The binder covered a mixed surface on a Suppressor of fused-like domain-containing protein from Bacillales. One part of this surface offered a tryptophan, an arginine and acidic helical residues, and another offered a methionine-bearing loop flanked by largely polar strand residues. The binder itself was a helical miniprotein of 87 residues. All structures and binding outcomes described here were predicted, not measured.

Target sequence: MNKFINFLENHLGEIECGWSKNEDDEELPFQVVKYGNGPFEGTVTYSTLGLSNFPFVSYMSEKEIHQELIFVADSSIGDINIPSLLQQVGLMIFQKNRALLRGDVIGPYGSLFNNSKLEALYSTMPVYFPDDFHSYSVNEDITIVMTWLIPITSKEALFVEENGWSSFEDKLEDLDPDLIDFNRESII

Starting binder sequence: SEEARRQTRLYKLADELSKSDSPIARRVAKKLFEPFDQGILVTEEDIDDVEDEVIEELEEEGIEDVEEDAEEAREYAEELRRERRRD

Modelled complex:
Amino acid sequence: MNKFINFLENHLGEIECGWSKNEDDEELPFQVVKYGNGPFEGTVTYSTLGLSNFPFVSYMSEKEIHQELIFVADSSIGDINIPSLLQQVGLMIFQKNRALLRGDVIGPYGSLFNNSKLEALYSTMPVYFPDDFHSYSVNEDITIVMTWLIPITSKEALFVEENGWSSFEDKLEDLDPDLIDFNRESII
Amino acid sequence: SEEARRQTRLYKLADELSKSDSPIARRVAKKLFEPFDQGILVTEEDIDDVEDEVIEELEEEGIEDVEEDAEEAREYAEELRRERRRD
């Protein structure tokens, strides 16, 4: 754990604070933590910490994997409901015993943030981060995969469901929207 | 990065194989997702090795039509790789 925390802090800056309990003051099997930096200047990162202590099943390989969830936000907007959102997704993984894979859509939940068209989350690899951030080898048997959650619109979520995640990521690459802008327009 | 783009192309290939009508292609995809699920870099040589491994497994199981179906699945995978290399 300490070497993994050092790995995360080397990439994301020092941990500034954490959330180990939900709104009802109940302990969770993992924490959500906030780092001082993100993949770009002016961003901060939130992650789960401890979710990777448990194996969850990949529906693609049928193997058990270990993952932490990653969320990137503009440093100026505050925490808002981001820690609660990560807690809900992490608990969903526990309840289903099913890992989040690239291409998965969570939601829609209605508006995720005030005055935002973003209503769902899209799971992908953290392609905006350096390549060596994508996974961390704990030992010969266990590797932790970093899973990036990107807020998306309900139109985008429906597009993924109807056309597949590969087509959606092609559009993301072509249109290159600001994925950190919570006021961004749908690309669909 | 160039490596991230290569991994994206290969992941998309594995995803398409997983949806193939060919049981062989789906077995190949399942094996390819093991390193992807672990964040391990996959090469085009790894894909060739996995295809060969699947063919050998099916031959050991005594399935005589395997080589013809495997060649069709291999040809499909190679076409998908050509299409994705351009991006």
């Amino acid at each position: 754990m300490n070497k993994f925390i050092n790995f995360l802090e080397n990439h994301l800056g020092e941990i500034e604070c954490g959330w180990s309990k939900n709104e009802d003051d109940e302990e969770l099997p993992f924490q959500v933590v906030k780092y001082g930096n993100g993949p770009f200047e002016g961003t901060v990162t939130y992650s789960t910490l401890g979710l990777s202590n448990f194996p969850f099943v990949s529906y693609m390989s049928e193997k058990e994997i270990h993952q932490e969830l990653i969320f990137v936000a503009d440093s100026s907007i505050g925490d808002i409901n981001i820690p609660s959102l990560l807690q809900q997704v992490g608990l969903m993984i526990f309840q289903k015993n099913r890992a989040l894979l690239r291409g998965d859509v969570i939601g829609p939940y209605g508006s995720l943030f005030n005055n935002s068209k973003l209503e769902a989350l899209y799971s992908t690899m953290p392609v905006y981060f350096p390549d060596d951030f994508h996974s961390y080898s704990v030992n010969e048997d266990i590797t932790i995969v970093m899973t990036w959650l990107i807020p998306i619109t309900s139109k985008e979520a429906l597009f993924v469901e109807e056309n597949g995640w590969s087509s959606f990521e092609d559009k993301l690459e072509d249109l290159d929207p600001d994925l950190i802008d919570f006021n961004r327009e749908s690309i669909i | 990065s160039e490596e991230a783009r290569r991994q994206t192309r290969l992941y998309k290939l594995a995803d398409e194989l997983s949806k193939s009508d060919s049981p062989i292609a789906r077995r190949v995809a399942k094996k390819l997702f093991e390193p992807f699920d672990q964040g391990i870099l996959v090469t085009e040589e790894d894909i060739d090795d996995v295809e060969d491994e699947v063919i050998e497994e099916l031959e050991e199981e005594g399935i005589e039509d395997v080589e013809e179906d495997a060649e069709e699945a291999r040809e499909y995978a190679e076409e998908l790789r050509r299409e994705r290399r351009r991006d």

In the binder's first helix, Thr8 hydrogen-bonded to target Arg102, Tyr11 lay against target Arg102 and Trp165, Lys12 formed a salt bridge with target Asp170, and Asp15 hydrogen-bonded to target Trp165. In its second helix, Lys30, Phe33, Glu34 and Asp37 engaged the target segment from Ser58 to Ile65. This design was the initial running best, and every change was made to the binder.

In the variant combining Thr8 to Tyr with Tyr11 to Phe, predicted binding was far weaker than in the running best. Both original residues had rested on target Arg102. The changes added bulk at position 8 and removed a hydroxyl at position 11, but no reliable pose emerged to show which mattered.

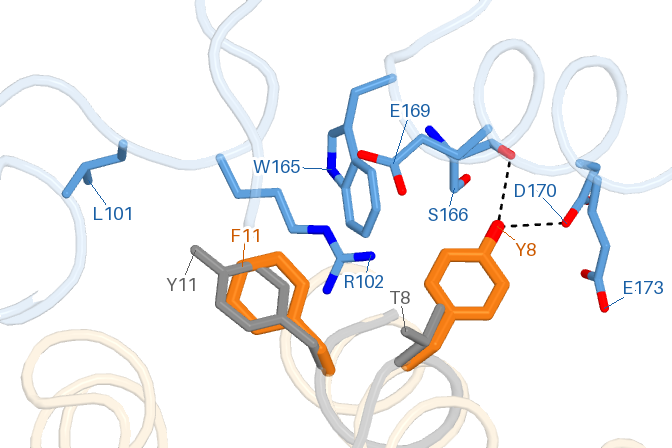
Thr8 to Tyr and Tyr11 to Phe near target Arg102 and Trp165, with old side chains gray, new ones orange and target residues blue. Each close-up shows one of several predicted models, with close polar atoms joined by dashes; a bond that most other predictions lack is treated as absent in the text.

With Lys12 to Leu and Glu34 to Gln, the complex was expected to be much less stable. Leucine could not retain the salt bridge to target Asp170, and glutamine removed a negative charge beside target Lys63. Lost charge complementarity was a plausible cause, although the binder could not be placed with confidence.

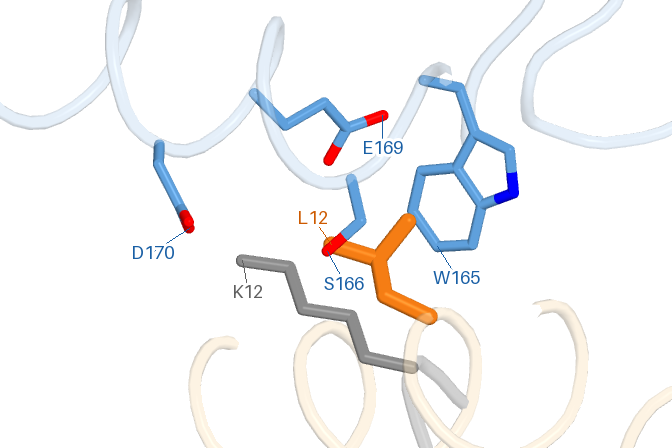
Lys12 to Leu, overlaid on the earlier pose, beside target Trp165 and Asp170.

For this binder, Ala4 to Phe was computed to be roughly binding-neutral. The alanine, early in the first helix, had only grazed target Asp131, whereas the ring lay against target Met125, Val127, Asp131 and His134. The added contact brought no evident benefit, and the change was not kept.

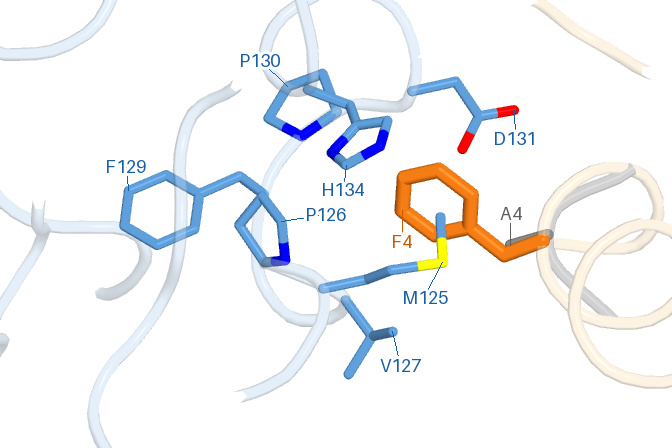
Ala4 to Phe among target Met125, Val127, Asp131 and His134.

Taken on its own, Asp37 to Met appeared to disfavor binding in the prediction. The aspartate had hydrogen-bonded to target Ser58 and Ser61. In a shifted pose, methionine instead met target Met60, Leu101 and Trp165, and its backbone hydrogen-bonded to that of target Arg102, against which binder Thr8 and Tyr11 no longer packed. The new hydrophobic contacts apparently did not repay these losses.

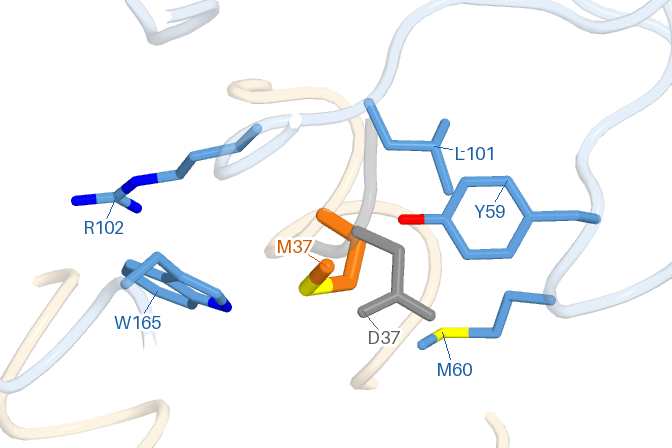
Asp37 to Met near target Met60, Leu101, Arg102 and Trp165, with the old binder overlaid on the new pose.

In the Phe33 to Ser and Asp37 to Tyr variant, the modelled association was far weaker than in the running best. The changes removed both the ring that had covered target Met60 and Ser61 and the carboxylate that had engaged the target serines. Either loss could have contributed, and the resulting pose was uncertain.

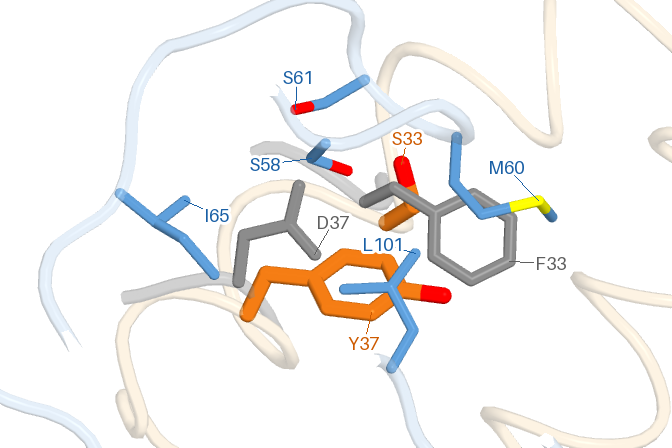
Phe33 to Ser and Asp37 to Tyr, overlaid on the earlier pose, near target Ser58, Met60 and Ser61.

When the binder acquired Ser1 to Ala, Phe33 to Met and Arg84 to Glu, the predicted complex was much less stable. Ser1 had hydrogen-bonded to target Asp131, while Arg84, in the fourth helix, had only brushed target Ser166. A flexible methionine may have substituted poorly for the ring against target Met60, but there was no dependable pose and the three effects were inseparable.

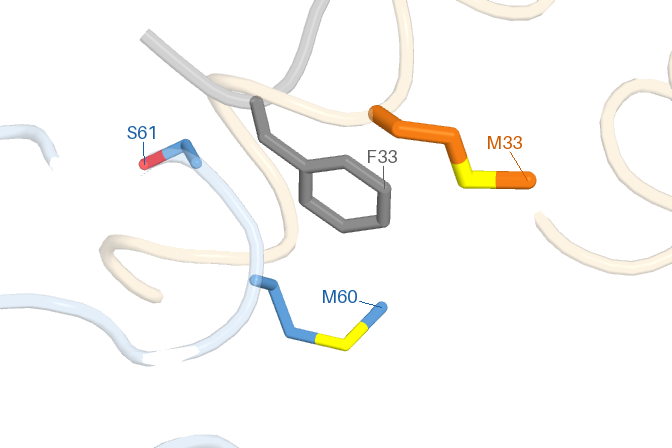
Phe33 to Met beside target Met60 and Ser61.

Glu3 to Lys together with Lys12 to Tyr was predicted to hinder binding severely. Glu3 had scarcely reached target Asp131, so suspicion fell more on position 12, where tyrosine could not form the salt bridge to target Asp170. The variant's placement was too uncertain to confirm this.

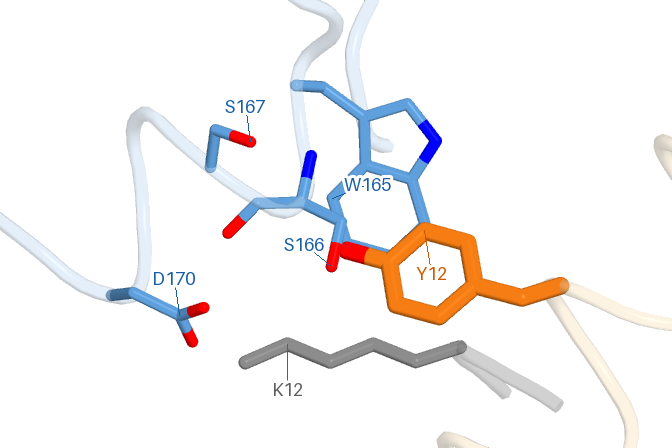
Lys12 to Tyr, overlaid on the earlier pose, near target Trp165, Ser166 and Asp170.

Taken together, Glu2 to Arg and Ala4 to Arg appeared to favor modelled binding, and this variant became the running best. Arg4 packed against target Met125, Val127 and Asp131, hydrogen-bonded to the backbone of target Val127 and Phe129, and formed a salt bridge with Asp131. Binder Gln38 also gained contact with target Thr143. Since phenylalanine at position 4 had been neutral, the polar interactions offered the likeliest explanation. Position 2 made no steady contact before or after, although its charge reversal may have contributed.

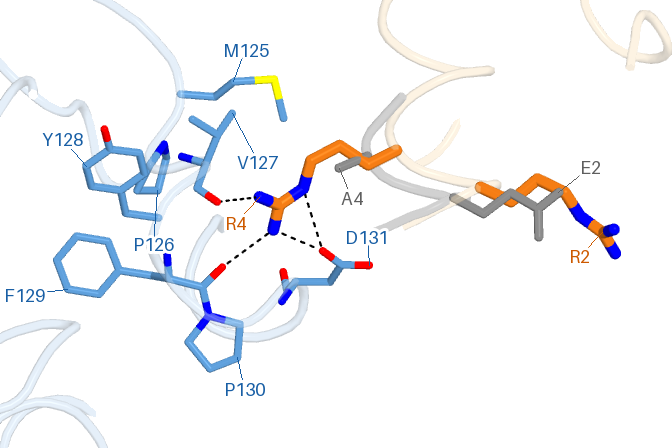
Ala4 to Arg and Glu2 to Arg, shown with target Met125, Val127, Phe129 and Asp131.

In the Thr8 to Tyr and Lys30 to Gln variant, computed binding was far weaker than in the new running best, and no trustworthy pose was found. Glutamine lacked the charge that had paired Lys30 with target Glu62, and tyrosine may have been too large beside target Arg102. Neither change was tested alone.

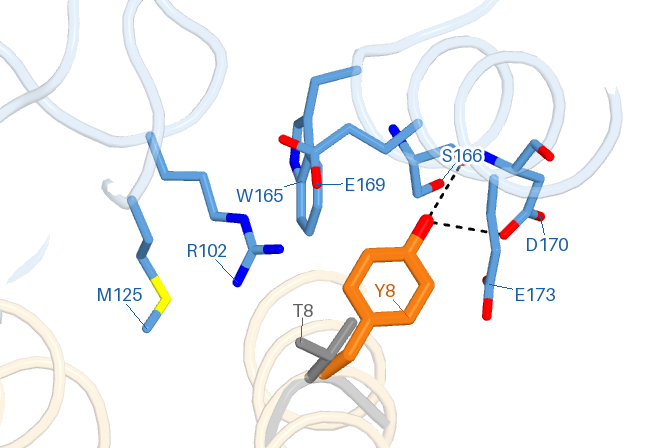
Thr8 to Tyr near target Arg102, Trp165 and Glu169.

Once the binder acquired Thr8 to Asp, the complex was predicted to be more stable, and the change was carried forward. A hydrogen bond to target Arg102 became a salt bridge, which presumably outweighed the nearby like charge of target Glu169. Elsewhere, binder Asp37 gained a hydrogen bond to the backbone of target Ser61, while binder Arg4 lost its contacts with target Val127 and Phe129.

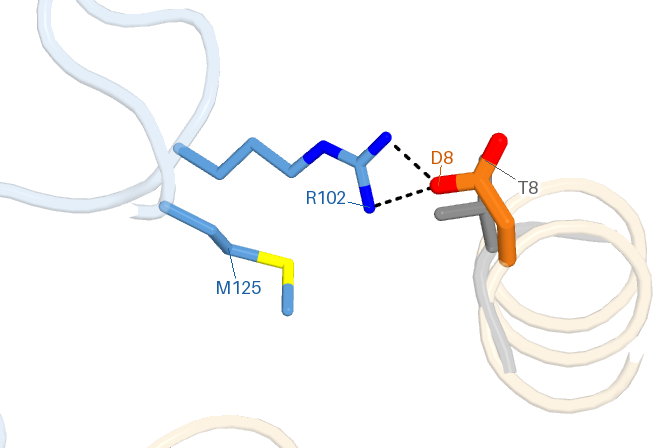
Thr8 to Asp beside target Arg102 and Met125.

For this binder, the combination of Asp8 to Glu, Lys12 to Arg and Val50 to Ala greatly hindered predicted binding. Glu8 kept the salt bridge to target Arg102, and Arg12 kept that to target Asp170 while adding hydrogen bonds to target Ser166. However, Arg12 approached the positive target Arg102, and binder Gln38 left target Thr143. These contacts did not readily explain so large a loss. Position 50, in the third helix, had no steady target contact, but alanine there might have loosened the binder's own packing.

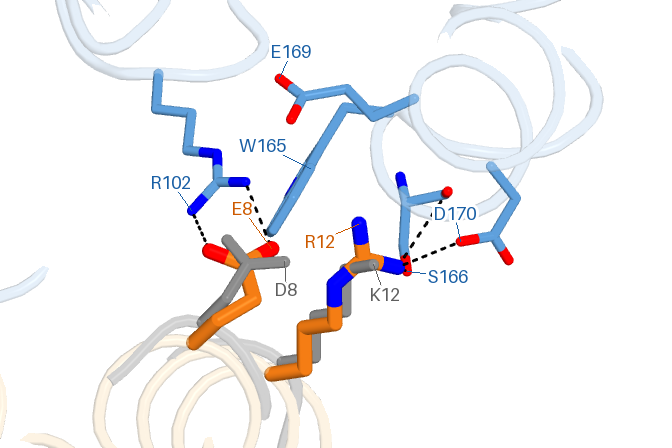
Asp8 to Glu and Lys12 to Arg near target Arg102, Ser166, Glu169 and Asp170.

As a group, Asp8 to Leu, Phe33 to His and Gln38 to Met appeared strongly to disfavor computed binding. In a shifted pose, Leu8 lay against target Glu169, and the salt bridge to target Arg102 was gone. His33 retained target Met60 but not Ser61, and residue 38 moved from target Thr143 to Ile65. A new salt bridge between binder Arg5 and target Glu173 evidently did not compensate.

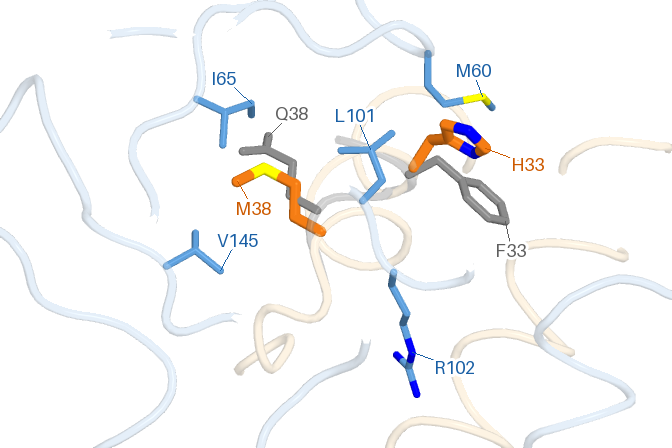
Phe33 to His and Gln38 to Met near target Met60 and Ile65, with the old binder overlaid on the new pose.

In the variant carrying Lys12 to Arg, Pro35 to Lys and Gly39 to Asp, predicted binding was stronger than in the running best, and all three changes were kept. Although close to target Arg102, Arg12 stayed against target Trp165, hydrogen-bonded to target Ser166 and bridged to target Glu169 as well as Asp170. Binder Asp8 no longer sat close to that glutamate, though binder Asp37 lost its bond to the target Ser61 backbone. In the loop after the binder's second helix, where glycine had made only glancing contact, Asp39 met target His134 and hydrogen-bonded to target Ser135. Lys35 made no steady contact, but replacing proline may have steadied that helix. No single change could take the credit, particularly as Arg12 had also appeared in a much poorer variant.

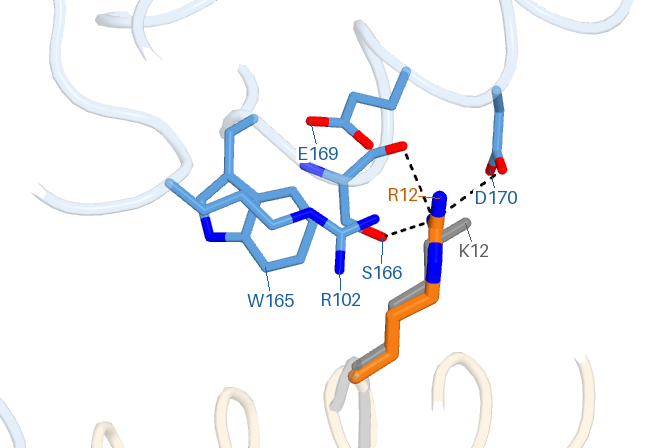
Lys12 to Arg among target Arg102, Trp165, Ser166, Glu169 and Asp170.

With Ser1 to Thr, the complex was expected to be about as stable as before. By this stage the terminal serine only skimmed target Asp131, and threonine did the same, so the running best was retained.

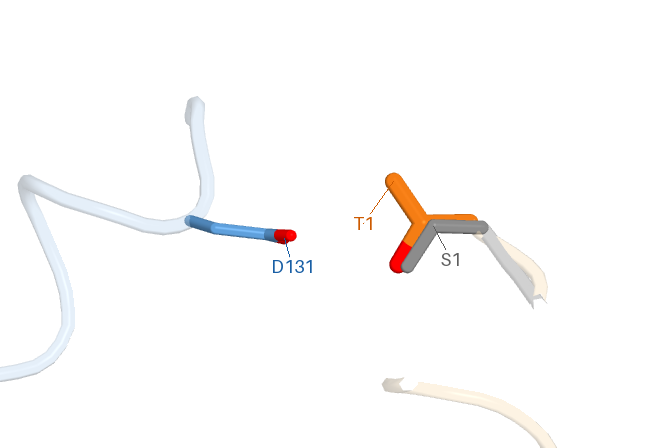
Ser1 to Thr near target Asp131.

Combining Tyr11 to Ile, Lys30 to Asn and Phe33 to Leu was predicted to hinder binding greatly. The changes removed aromatic rings from beside target Trp165 and Met60, along with the charge paired with target Glu62. Smaller aliphatic side chains may have covered these surfaces poorly, but the pose was unresolved.

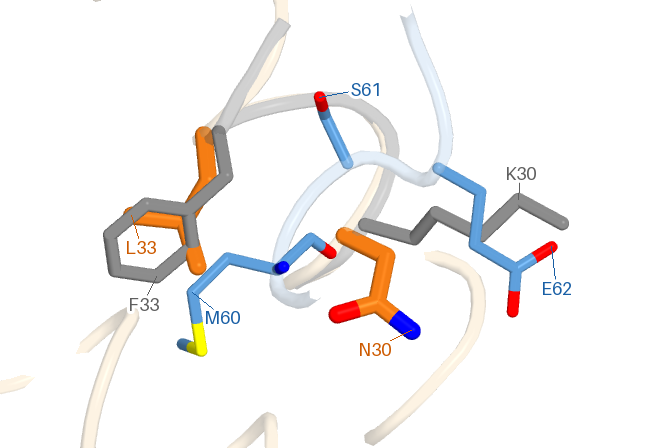
Lys30 to Asn and Phe33 to Leu, overlaid on the earlier pose, beside target Met60, Ser61 and Glu62.

The best design overall therefore carried Glu2 to Arg, Ala4 to Arg, Thr8 to Asp, Lys12 to Arg, Pro35 to Lys and Gly39 to Asp. Its interface was modelled with confidence, and its predicted binding was far better than that of the starting design.

Final binder sequence: SRERRRQDRLYRLADELSKSDSPIARRVAKKLFEKFDQDILVTEEDIDDVEDEVIEELEEEGIEDVEEDAEEAREYAEELRRERRRD

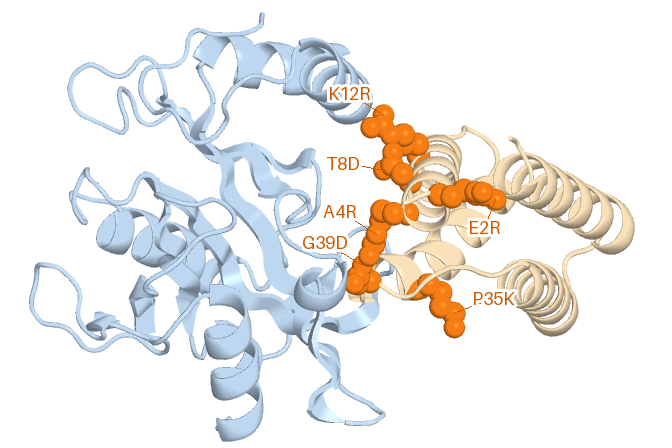
The final complex, with the target pale blue, the binder pale orange and side chains that differ from the start as orange spheres.

The predictions favored a first helix whose charges complemented the target's: arginine at position 4 for target Asp131, aspartate at 8 for target Arg102, and a positive residue at 12 for target Asp170, with arginine also able to reach target Glu169. Of these, only Asp8 was shown to help in isolation. Binder Tyr11 and Asp15 remained against target Trp165. In the second helix, the favored designs kept Lys30 opposite target Glu62, Phe33 on target Met60, Glu34 beside target Lys63 and Asp37 bonded to target Ser58 and Ser61, and the best added Asp39 in the following loop against target Ser135. The predictions argued against trading the hydrogen bonds at position 37 for hydrophobic contact and, on the evidence of combined changes only, against larger side chains at 8, loss of charge at 12 or 30, and replacement of Tyr11 or Phe33.